The target is a BON domain-containing protein from Streptosporangiaceae: METPQYVAARVQRALAEDDRTNELGIRVDVRGDQVYLRGQVPCDERRHLIEAVAREAAPGLTVHNEIRLLEVHEPGEEEHL

The starting binder is an antibody Fv: VH: QVQLQQSGPELVRPGASVKISCKASGYISPLSDMNWVKQRPGQGLEWIGWIDPGFGLTKYNEKFKGKATLTVDKSSSTAFMQLSSLTSEDSAVYFCATAYRSVINYWGQGTTVTVSS VL: DIVMTQAAFSNPVTLGTSASISCRSSKSVLRNFGIQMLYWYLQRPGQSPQLLIYRGSNRFSGVPDRFSGSGSGTDFALRISRVEAEDVGVYYCGQSLESPYTFGTGTKLELK

The two are predicted to dock like this:
């Protein structure tokens, strides 16, 4: 008997616990048994990782990965790929 | 019940390279990553970096960029660390260690690298 | 880099009594949701480090309940009740709030 608010908080906590997904600004919306992941990430590997973390934190729920890739015109030193 | 078995001790000359292996057995979560840690004799622990075999991500301590290169071979469940341009400062015990959600939890037995001229 | 500070030696303890090991970080290791990104490890002589306490106060699987972690922010302690001979070794605190992950210099537990 879990509310959408509780499920969203559990997914957000799991993302915050993992250095690879923390600080990426991912929004988690839950409606019924549906989980929506939204935001932007620098690479596809992170997009898949976030989905895997969410599926582990929300077992039995349907996860919709609506995360988009960040446009590569922004400068910076990144340790992705 | 994770077990990490590292390759044996290395005696190498300055300027050379060495590649240390770390073979994992038992169940390891696909969300786990492999960390490497340096320990010089009588000194503490220094984190080198991690590699994520499931998602192809790496992170390095800036002090070890250019010194250490982390790779994995998923088919053999083996992680590797190559140390290049060795100096006496690189003489240490090197550990591989798994982490789950950024908690380093299981450690290999360590590999002693000795750099002598 | 976050500096983790520990004394090199604990006060010597008698078997069966309590010990306490302190760790101080140079900045708060608190993450969202009250998560303390602080860990405790034991390295017995001739062995690899082993995880005792994760995220400030949680005992890792198989760790006896005589080990407990406390503290928050920048000040943390590991308490060992009923010290046993197998508890001899060097205790490290570590943080994973930010890269590079860093460890304290270690505190050696001494018996009388």
């Amino acid at each position: 008997m879990e509310t959408p608010q509780y499920v969203a908080a559990r997914v957000q906590r799991a993302l915050a616990e993992d250095d690879r997904t923390n600080e990426l600004g991912i929004r988690v919306d839950v409606r019924g048994d549906q989980v929506y992941l939204r935001g932007q990430v620098p690479c596809d590997e992170r997009r898949h990782l976030i989905e895997a973390v969410a599926r582990e934190a929300a077992p039995g729920l349907t996860v919709h990965n609506e995360i988009r890739l960040l446009e590569v015109h922004e400068p910076g030193e990144e340790e992705h790929l | 019940q994770v077990q990490l078995q590292q390759s044996g001790p290395e005696l190498v000359r300055p300027g050379a390279s060495v590649k240390i292996s770390c073979k994992a057995s038992g169940y390891i979560s696909p969300l786990s990553d492999m960390n490497w840690v340096k320990q010089r004799p009588g000194q503490g622990l220094e984190w080198i970096g991690w590699i994520d075999p499931g998602f192809g991500l790496t992170k390095y301590n800036e002090k070890f960029k250019g010194k250490a290169t982390l790779t994995v071979d998923k088919s053999s469940s083996t992680a590797f660390m190559q140390l290049s341009s060795l100096t006496s400062e690189d003489s240490a015990v090197y550990f591989c260690a798994t982490a789950y959600r950024s908690v380093i939890n299981y450690w290999g037995q360590g590999t002693t690298v000795t750099v002598s001229s | 880099d976050i500096v983790m500070t520990q004394a090199a030696f604990s006060n010597p303890v008698t078997l069966g009594t309590s010990a306490s090991i302190s760790c101080r970080s140079s900045k708060s290791v608190l993450r969202n949701f009250g998560i303390q990104m602080l860990y405790w490890y034991l390295q017995r002589p001739g062995q690899s480090p082993q995880l005792l306490i994760y995220r400030g106060s949680n005992r890792f699987s198989g760790v006896p309940d005589r080990f407990s972690g406390s503290g928050s922010g920048t000040d943390f302690a590991l308490r060992i009740s009923r010290v046993e001979a197998e508890d001899v070794g060097v205790y490290y605190c570590g943080q994973s709030l930010e890269s590079p992950y860093t460890f304290g210099t270690g505190t050696k537990l001494e018996l009388k």

Numbering is sequential along each chain. Antibody residues are marked heavy or light, and unmarked residues belong to the target. All structures and outcomes come from computation, not from experiment.

The site spans two helical stretches, Gln12 to Glu17 and Glu45 to Ala57, and a loop bearing Asp18, Asp19, Arg20 and Asn22. The light chain meets the first helix and Asp19. The heavy chain covers the second helix and surrounds Arg20, while heavy Arg101 pairs with both Glu17 and Glu56.

## Step 1: heavy 31, light 33

Mutating heavy Leu31 to Glu and light Phe33 to Ile gives a poorer predicted binder. Heavy Glu31 loses the packing against Ala52 and brings a negative charge near Glu56, probably repelling it. Light Ile33 still touches Arg13 but gives up Gln12, Ala16 and a backbone hydrogen bond. Salt bridges to Glu56 and Asp19 also disappear, and the start remains the working design.

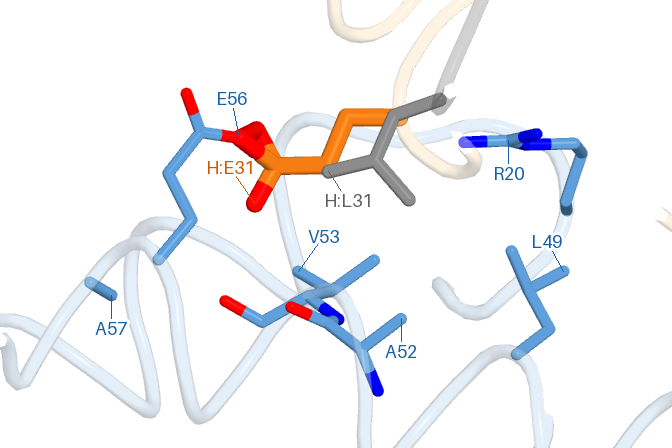
Heavy Leu31 to Glu, with the old side chain gray, the new one orange, and target residues including Arg20, Val53 and Glu56 blue. Each close-up shows one of several predicted models, with close polar atoms joined by dashes; the description keeps to bonds found in a majority of the models.

## Step 2: heavy 29 and 52, light 55

Heavy Ser29 to Asn, heavy Asp52 to Tyr and light Arg55 to Lys leave predicted affinity about the same. Heavy Asn29 gains a hydrogen bond to Glu56 and heavy Tyr52 rests against Leu49, perhaps offsetting the salt bridges lost to Arg20 and Glu17. None is kept.

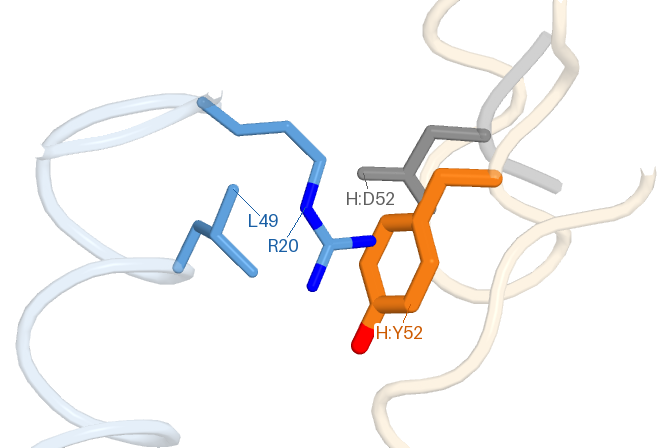
Heavy Asp52 to Tyr beside Arg20 and Leu49.

## Step 3: heavy 31, 32 and 101

With heavy Leu31 to Trp, heavy Ser32 to Lys and heavy Arg101 to Ser, predicted affinity decreases sharply. The variant cannot be placed reliably, so its contacts are unknown. Serine cannot reproduce the arginine's two salt bridges, and tryptophan may crowd the patch at Ala52 and Val53.

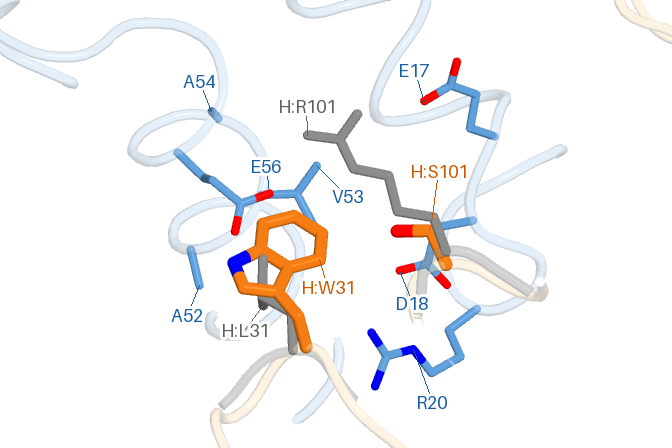
Heavy Leu31 to Trp and heavy Arg101 to Ser, overlaid on the earlier pose near Glu17, Val53 and Glu56.

## Step 4: heavy 33, 55 and 101

The combination of heavy Asp33 to Asn, heavy Phe55 to Tyr and heavy Arg101 to Ile is predicted to impair binding severely. No dependable structure emerges, but removing the charges that pair with Arg20, Glu17 and Glu56 is a plausible cause.

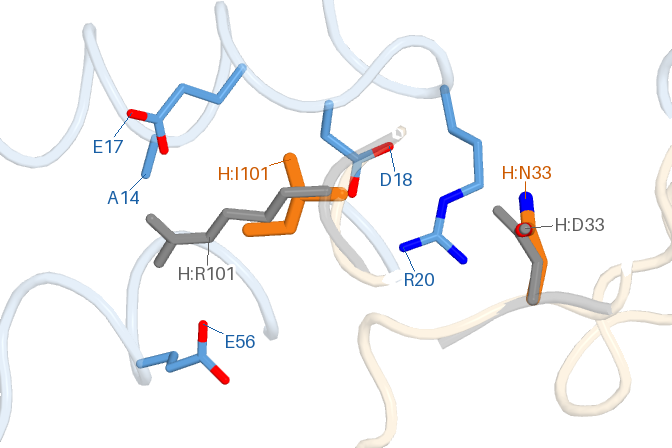
Heavy Arg101 to Ile and heavy Asp33 to Asn, overlaid on the earlier pose near Glu17, Arg20 and Glu56.

## Step 5: heavy 54 and 105

After heavy Gly54 to Leu and heavy Asn105 to Asp, predicted affinity is essentially unchanged. Neither position holds a lasting contact before or after, which probably explains the indifference. The working design stays as it is.

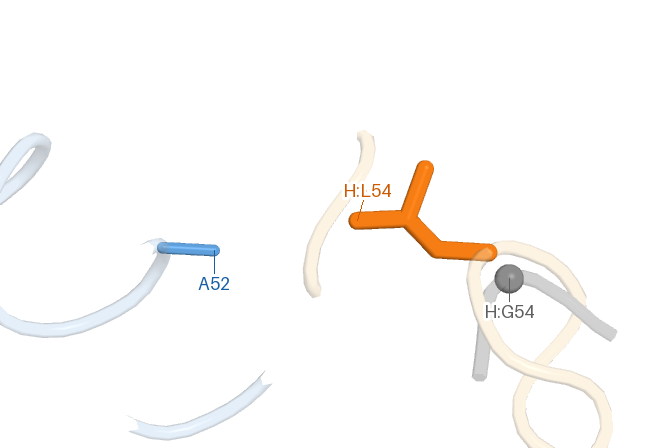
Heavy Gly54 to Leu, shown with Ala52.

## Step 6: heavy 55, light 33 and 97

Heavy Phe55 to Leu, light Phe33 to His and light Leu97 to Pro make a much poorer predicted binder. Its binding geometry is uncertain. Leucine may cover His48, Leu49 and Ala52 less fully than the aromatic ring, histidine is more polar than the side chain it replaces, and proline could distort its loop.

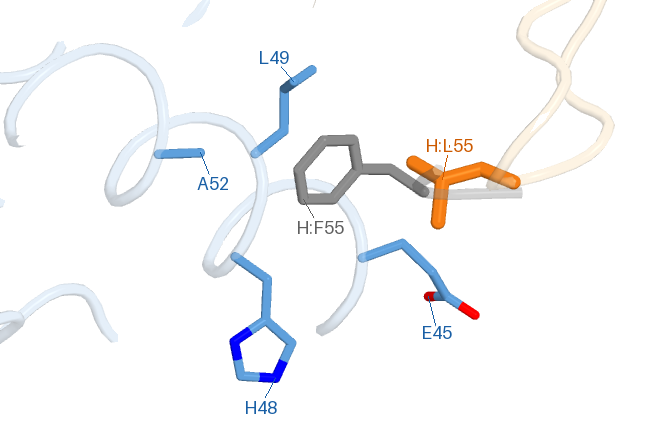
Heavy Phe55 to Leu beside His48, Leu49 and Ala52.

## Step 7: heavy 32 and 52, light 35

With heavy Ser32 to Asn, heavy Asp52 to Ser and light Ile35 to Gln, predicted affinity decreases. Heavy Asn32 only grazes Arg20, as before, while heavy Ser52 forfeits a salt bridge to it. The polar light Gln35 keeps Glu17 but leaves Arg13 and Ala16, and heavy Arg101 loses its pairing with Glu56. New hydrogen bonds to Ala14 and Asp18 apparently cannot compensate.

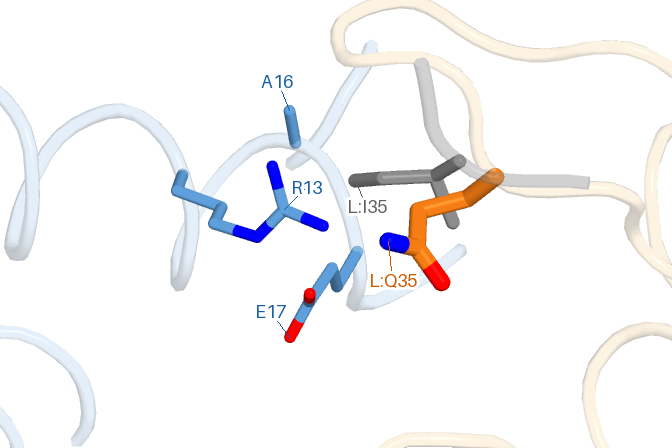
Light Ile35 to Gln beside Arg13, Ala16 and Glu17.

## Step 8: heavy 33, light 33

Mutating heavy Asp33 to Leu and light Phe33 to Leu is predicted to improve binding. Heavy Leu33 trades a salt bridge with Arg20 for packing against it, which may suit an arginine already paired with heavy Asp52. Light Leu33 loses Ala16 but, unlike the earlier isoleucine, retains Gln12 and the backbone hydrogen bond to Arg13. Heavy Ser102 gains hydrogen bonds to Asp19 and the Glu17 backbone. Both mutations enter the working design.

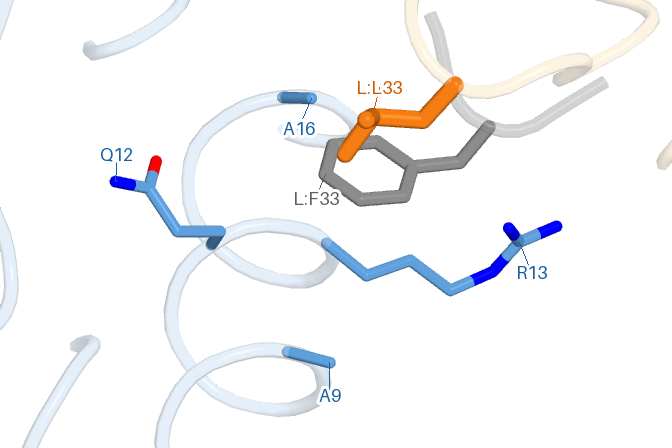
Light Phe33 to Leu beside Gln12, Arg13 and Ala16.

## Step 9: heavy 101, light 31

Heavy Arg101 to Asn with light Arg31 to Lys yields a far poorer predicted binder. The model does not settle on an arrangement. Asparagine lacks the charge to pair with Glu17 and Glu56, and lysine, though positive, may not reproduce the simultaneous contacts of light Arg31 with Ala16, Asp19 and Asn22.

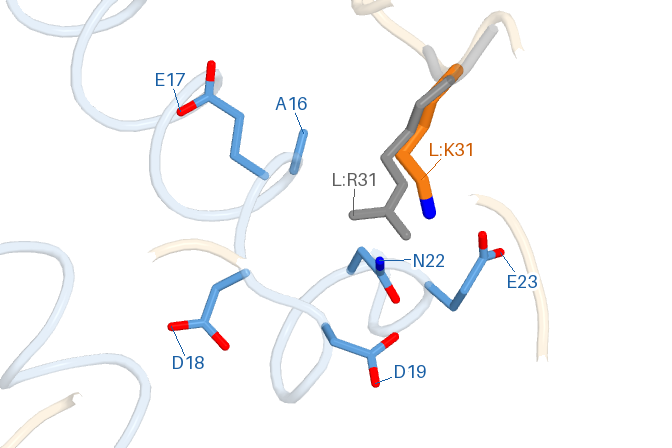
Light Arg31 to Lys beside Ala16, Asp19 and Asn22.

## Step 10: heavy 29, light 31

On mutating heavy Ser29 to Val and light Arg31 to Pro, predicted affinity decreases steeply. The new contacts cannot be assigned with confidence. Valine lacks the hydroxyl of heavy Ser29, a residue that now hydrogen-bonds to Glu56, while proline removes a charge partner for Asp19 and may strain the loop.

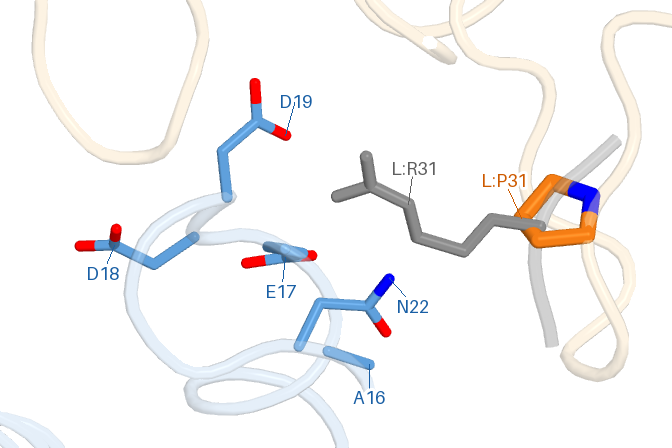
Light Arg31 to Pro, overlaid on the earlier pose near Ala16, Asp19 and Asn22.

## Step 11: heavy 57, light 32

With heavy Leu57 to Glu and light Asn32 to Ile, predicted affinity increases. Heavy Glu57 exchanges packing against Arg20 for a salt bridge to Arg46, although it also approaches the like-charged Glu45. Light Ile32 adds a nonpolar contact with Ala16 where asparagine makes no steady one. Either gain could be responsible, and both mutations are kept.

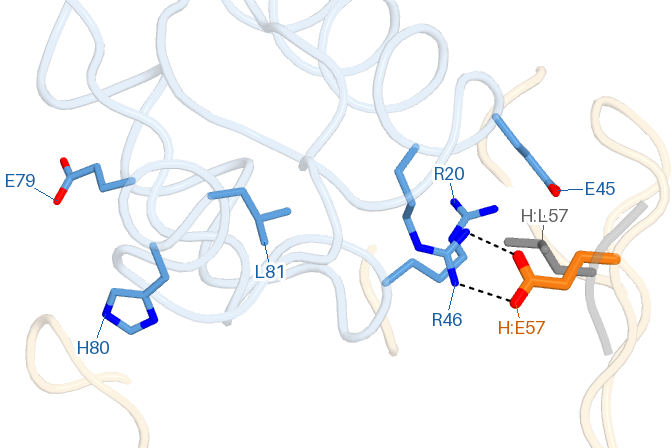
Heavy Leu57 to Glu beside Arg20, Glu45 and Arg46.

## Step 12: heavy 57 and 101

Pairing heavy Glu57 to Val with heavy Arg101 to Ala is predicted to impair binding greatly. The valine makes no stable contact, and the alanine only rests against Glu17. Salt bridges from these positions to Arg46, Glu17 and Glu56 vanish together, the likely source of the penalty.

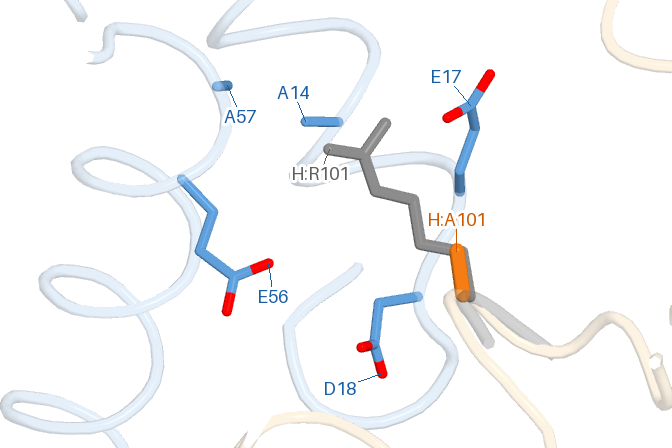
Heavy Arg101 to Ala beside Ala14, Glu17 and Glu56.

## Step 13: heavy 102, light 96 and 101

The variant with heavy Ser102 to Gly, light Ser96 to Thr and light Tyr101 to Phe is a poorer predicted binder. Heavy Gly102 and light Phe101 each lack a hydroxyl and lose hydrogen bonding to Asp19, probably leaving its carboxylate short of donors. Light Thr96 stays marginal, and the salt bridge from heavy Arg101 to Glu56 is lost.

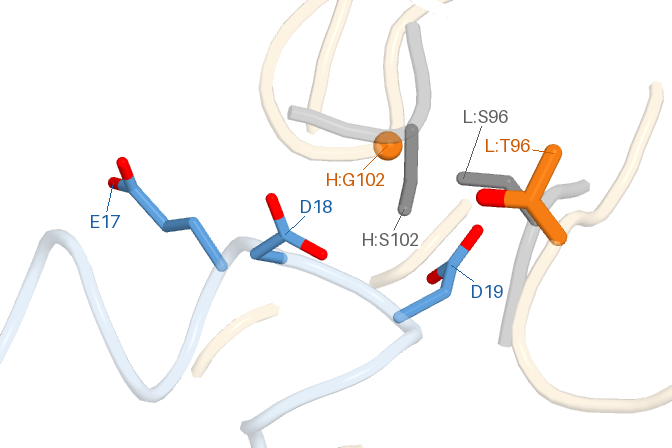
Heavy Ser102 to Gly and light Ser96 to Thr beside Glu17, Asp18 and Asp19.

## Step 14: heavy 100, light 37 and 97

Heavy Tyr100 to His, light Met37 to Arg and light Leu97 to Ala produce a better predicted binder. Where methionine only skims the surface, light Arg37 hydrogen-bonds to the backbone of Ala16 and Glu17 and lies against Asp19. Its guanidinium group seems well suited to the carbonyls at this acidic helix end, and may take over from light Arg31, which loses its contacts. Heavy His100 keeps the hydrogen bond to Glu56 without the packing, and light Ala97 drops a faint contact with Asp19. All three are carried forward, their separate contributions unresolved.

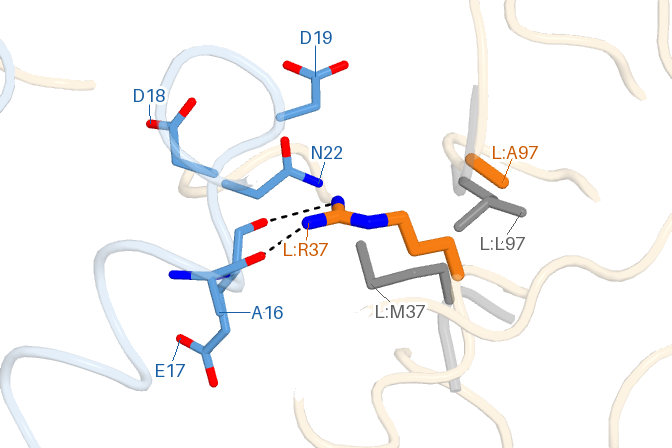
Light Met37 to Arg and light Leu97 to Ala, shown with Ala16, Glu17 and Asp19.

## Step 15: heavy 101, light 37

After heavy Arg101 to Asn and light Arg37 to Ser, predicted affinity decreases greatly. Heavy Asn101 touches Glu17 but forms neither salt bridge, and light Ser37 appears too short to engage the target. Light Arg31 recovers its pairing with Asp19, evidently too little to make up the loss.

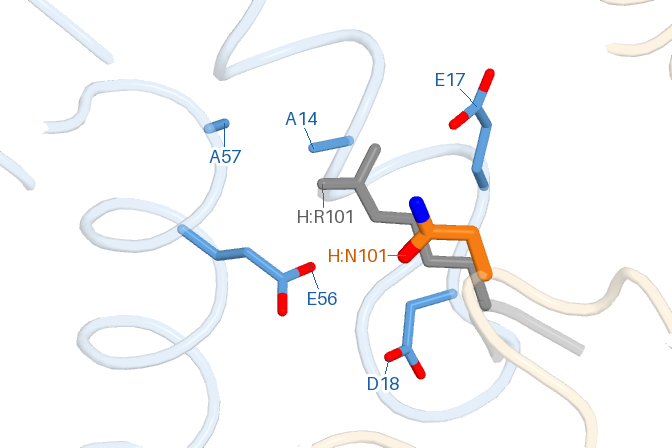
Heavy Arg101 to Asn beside Ala14, Glu17 and Glu56.

## Step 16: heavy 31, light 35 and 37

Combining heavy Leu31 to Met, light Ile35 to Leu and light Arg37 to Tyr is predicted to impair binding severely. Heavy Met31 loses Val53, while light Leu35 gains Arg13. Light Tyr37 retains only the hydrogen bond to Ala16, and heavy Ser102 loses packing and a hydrogen bond at Asp19. These losses presumably dominate, though with heavy Lys59 newly paired to Asp19, the contacts do not fully explain so large a drop.

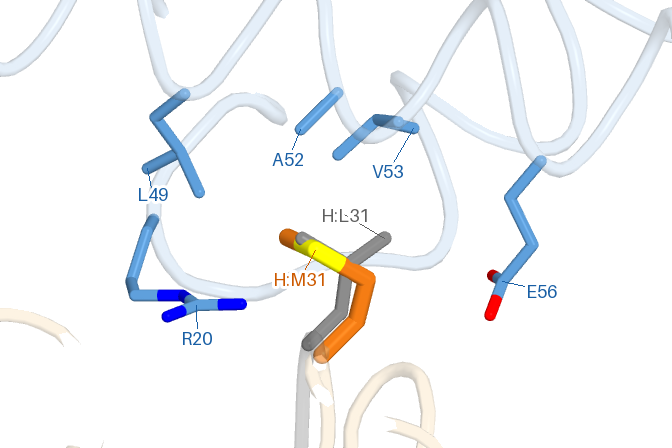
Heavy Leu31 to Met beside Ala52, Val53 and Glu56.

## Step 17: heavy 101, light 37

Heavy Arg101 to Lys with light Arg37 to His gives a poorer predicted binder. Lysine preserves the salt bridge to Glu17 but not to Glu56, suggesting that charge alone does not replace the broad guanidinium group. Light His37 merely brushes the target and loses both hydrogen bonds. Neither mutation is kept.

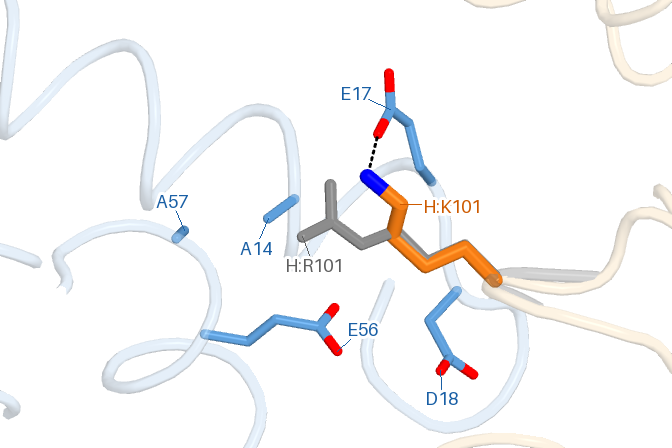
Heavy Arg101 to Lys beside Ala14, Glu17 and Glu56.

## The resulting design

The best design combines the mutations of steps 8, 11 and 14 and is a far better predicted binder than the start, with a confidently modelled interface: VH: QVQLQQSGPELVRPGASVKISCKASGYISPLSLMNWVKQRPGQGLEWIGWIDPGFGETKYNEKFKGKATLTVDKSSSTAFMQLSSLTSEDSAVYFCATAHRSVINYWGQGTTVTVSS VL: DIVMTQAAFSNPVTLGTSASISCRSSKSVLRILGIQRLYWYLQRPGQSPQLLIYRGSNRFSGVPDRFSGSGSGTDFALRISRVEAEDVGVYYCGQSAESPYTFGTGTKLELK

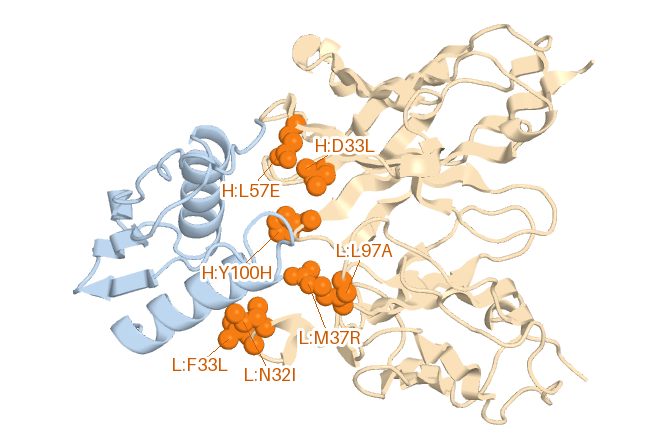
The final complex, with the target pale blue, the binder pale orange and the mutated side chains as orange spheres.

The predictions favor positive charges and hydrogen-bond donors across the target's acidic surface. Heavy Arg101 spans Glu17 and Glu56, light Arg55 also pairs with Glu17, and light Arg37 holds the backbone of Ala16 and Glu17. Asp19 is served by the hydroxyl-bearing heavy Ser102 and light Tyr101, and Glu56 by heavy Ser29 and heavy His100.

Around this polar centre, they favor aliphatic side chains at light 32, 33 and 35 against Ala16 and its neighbours, with heavy Leu31 and heavy Phe55 covering the second helix. Arg20 appears best served by one carboxylate, heavy Asp52, plus packing from heavy Leu33 and heavy Trp50, while Arg46 accepts heavy Glu57.

They argue against replacing heavy Arg101 or light Arg37, stripping donors from Asp19, placing an acid beside Glu56, or introducing proline at light 31 or 97. Because every step changes several residues, each preference remains an inference, the most consistent being for arginine at heavy 101.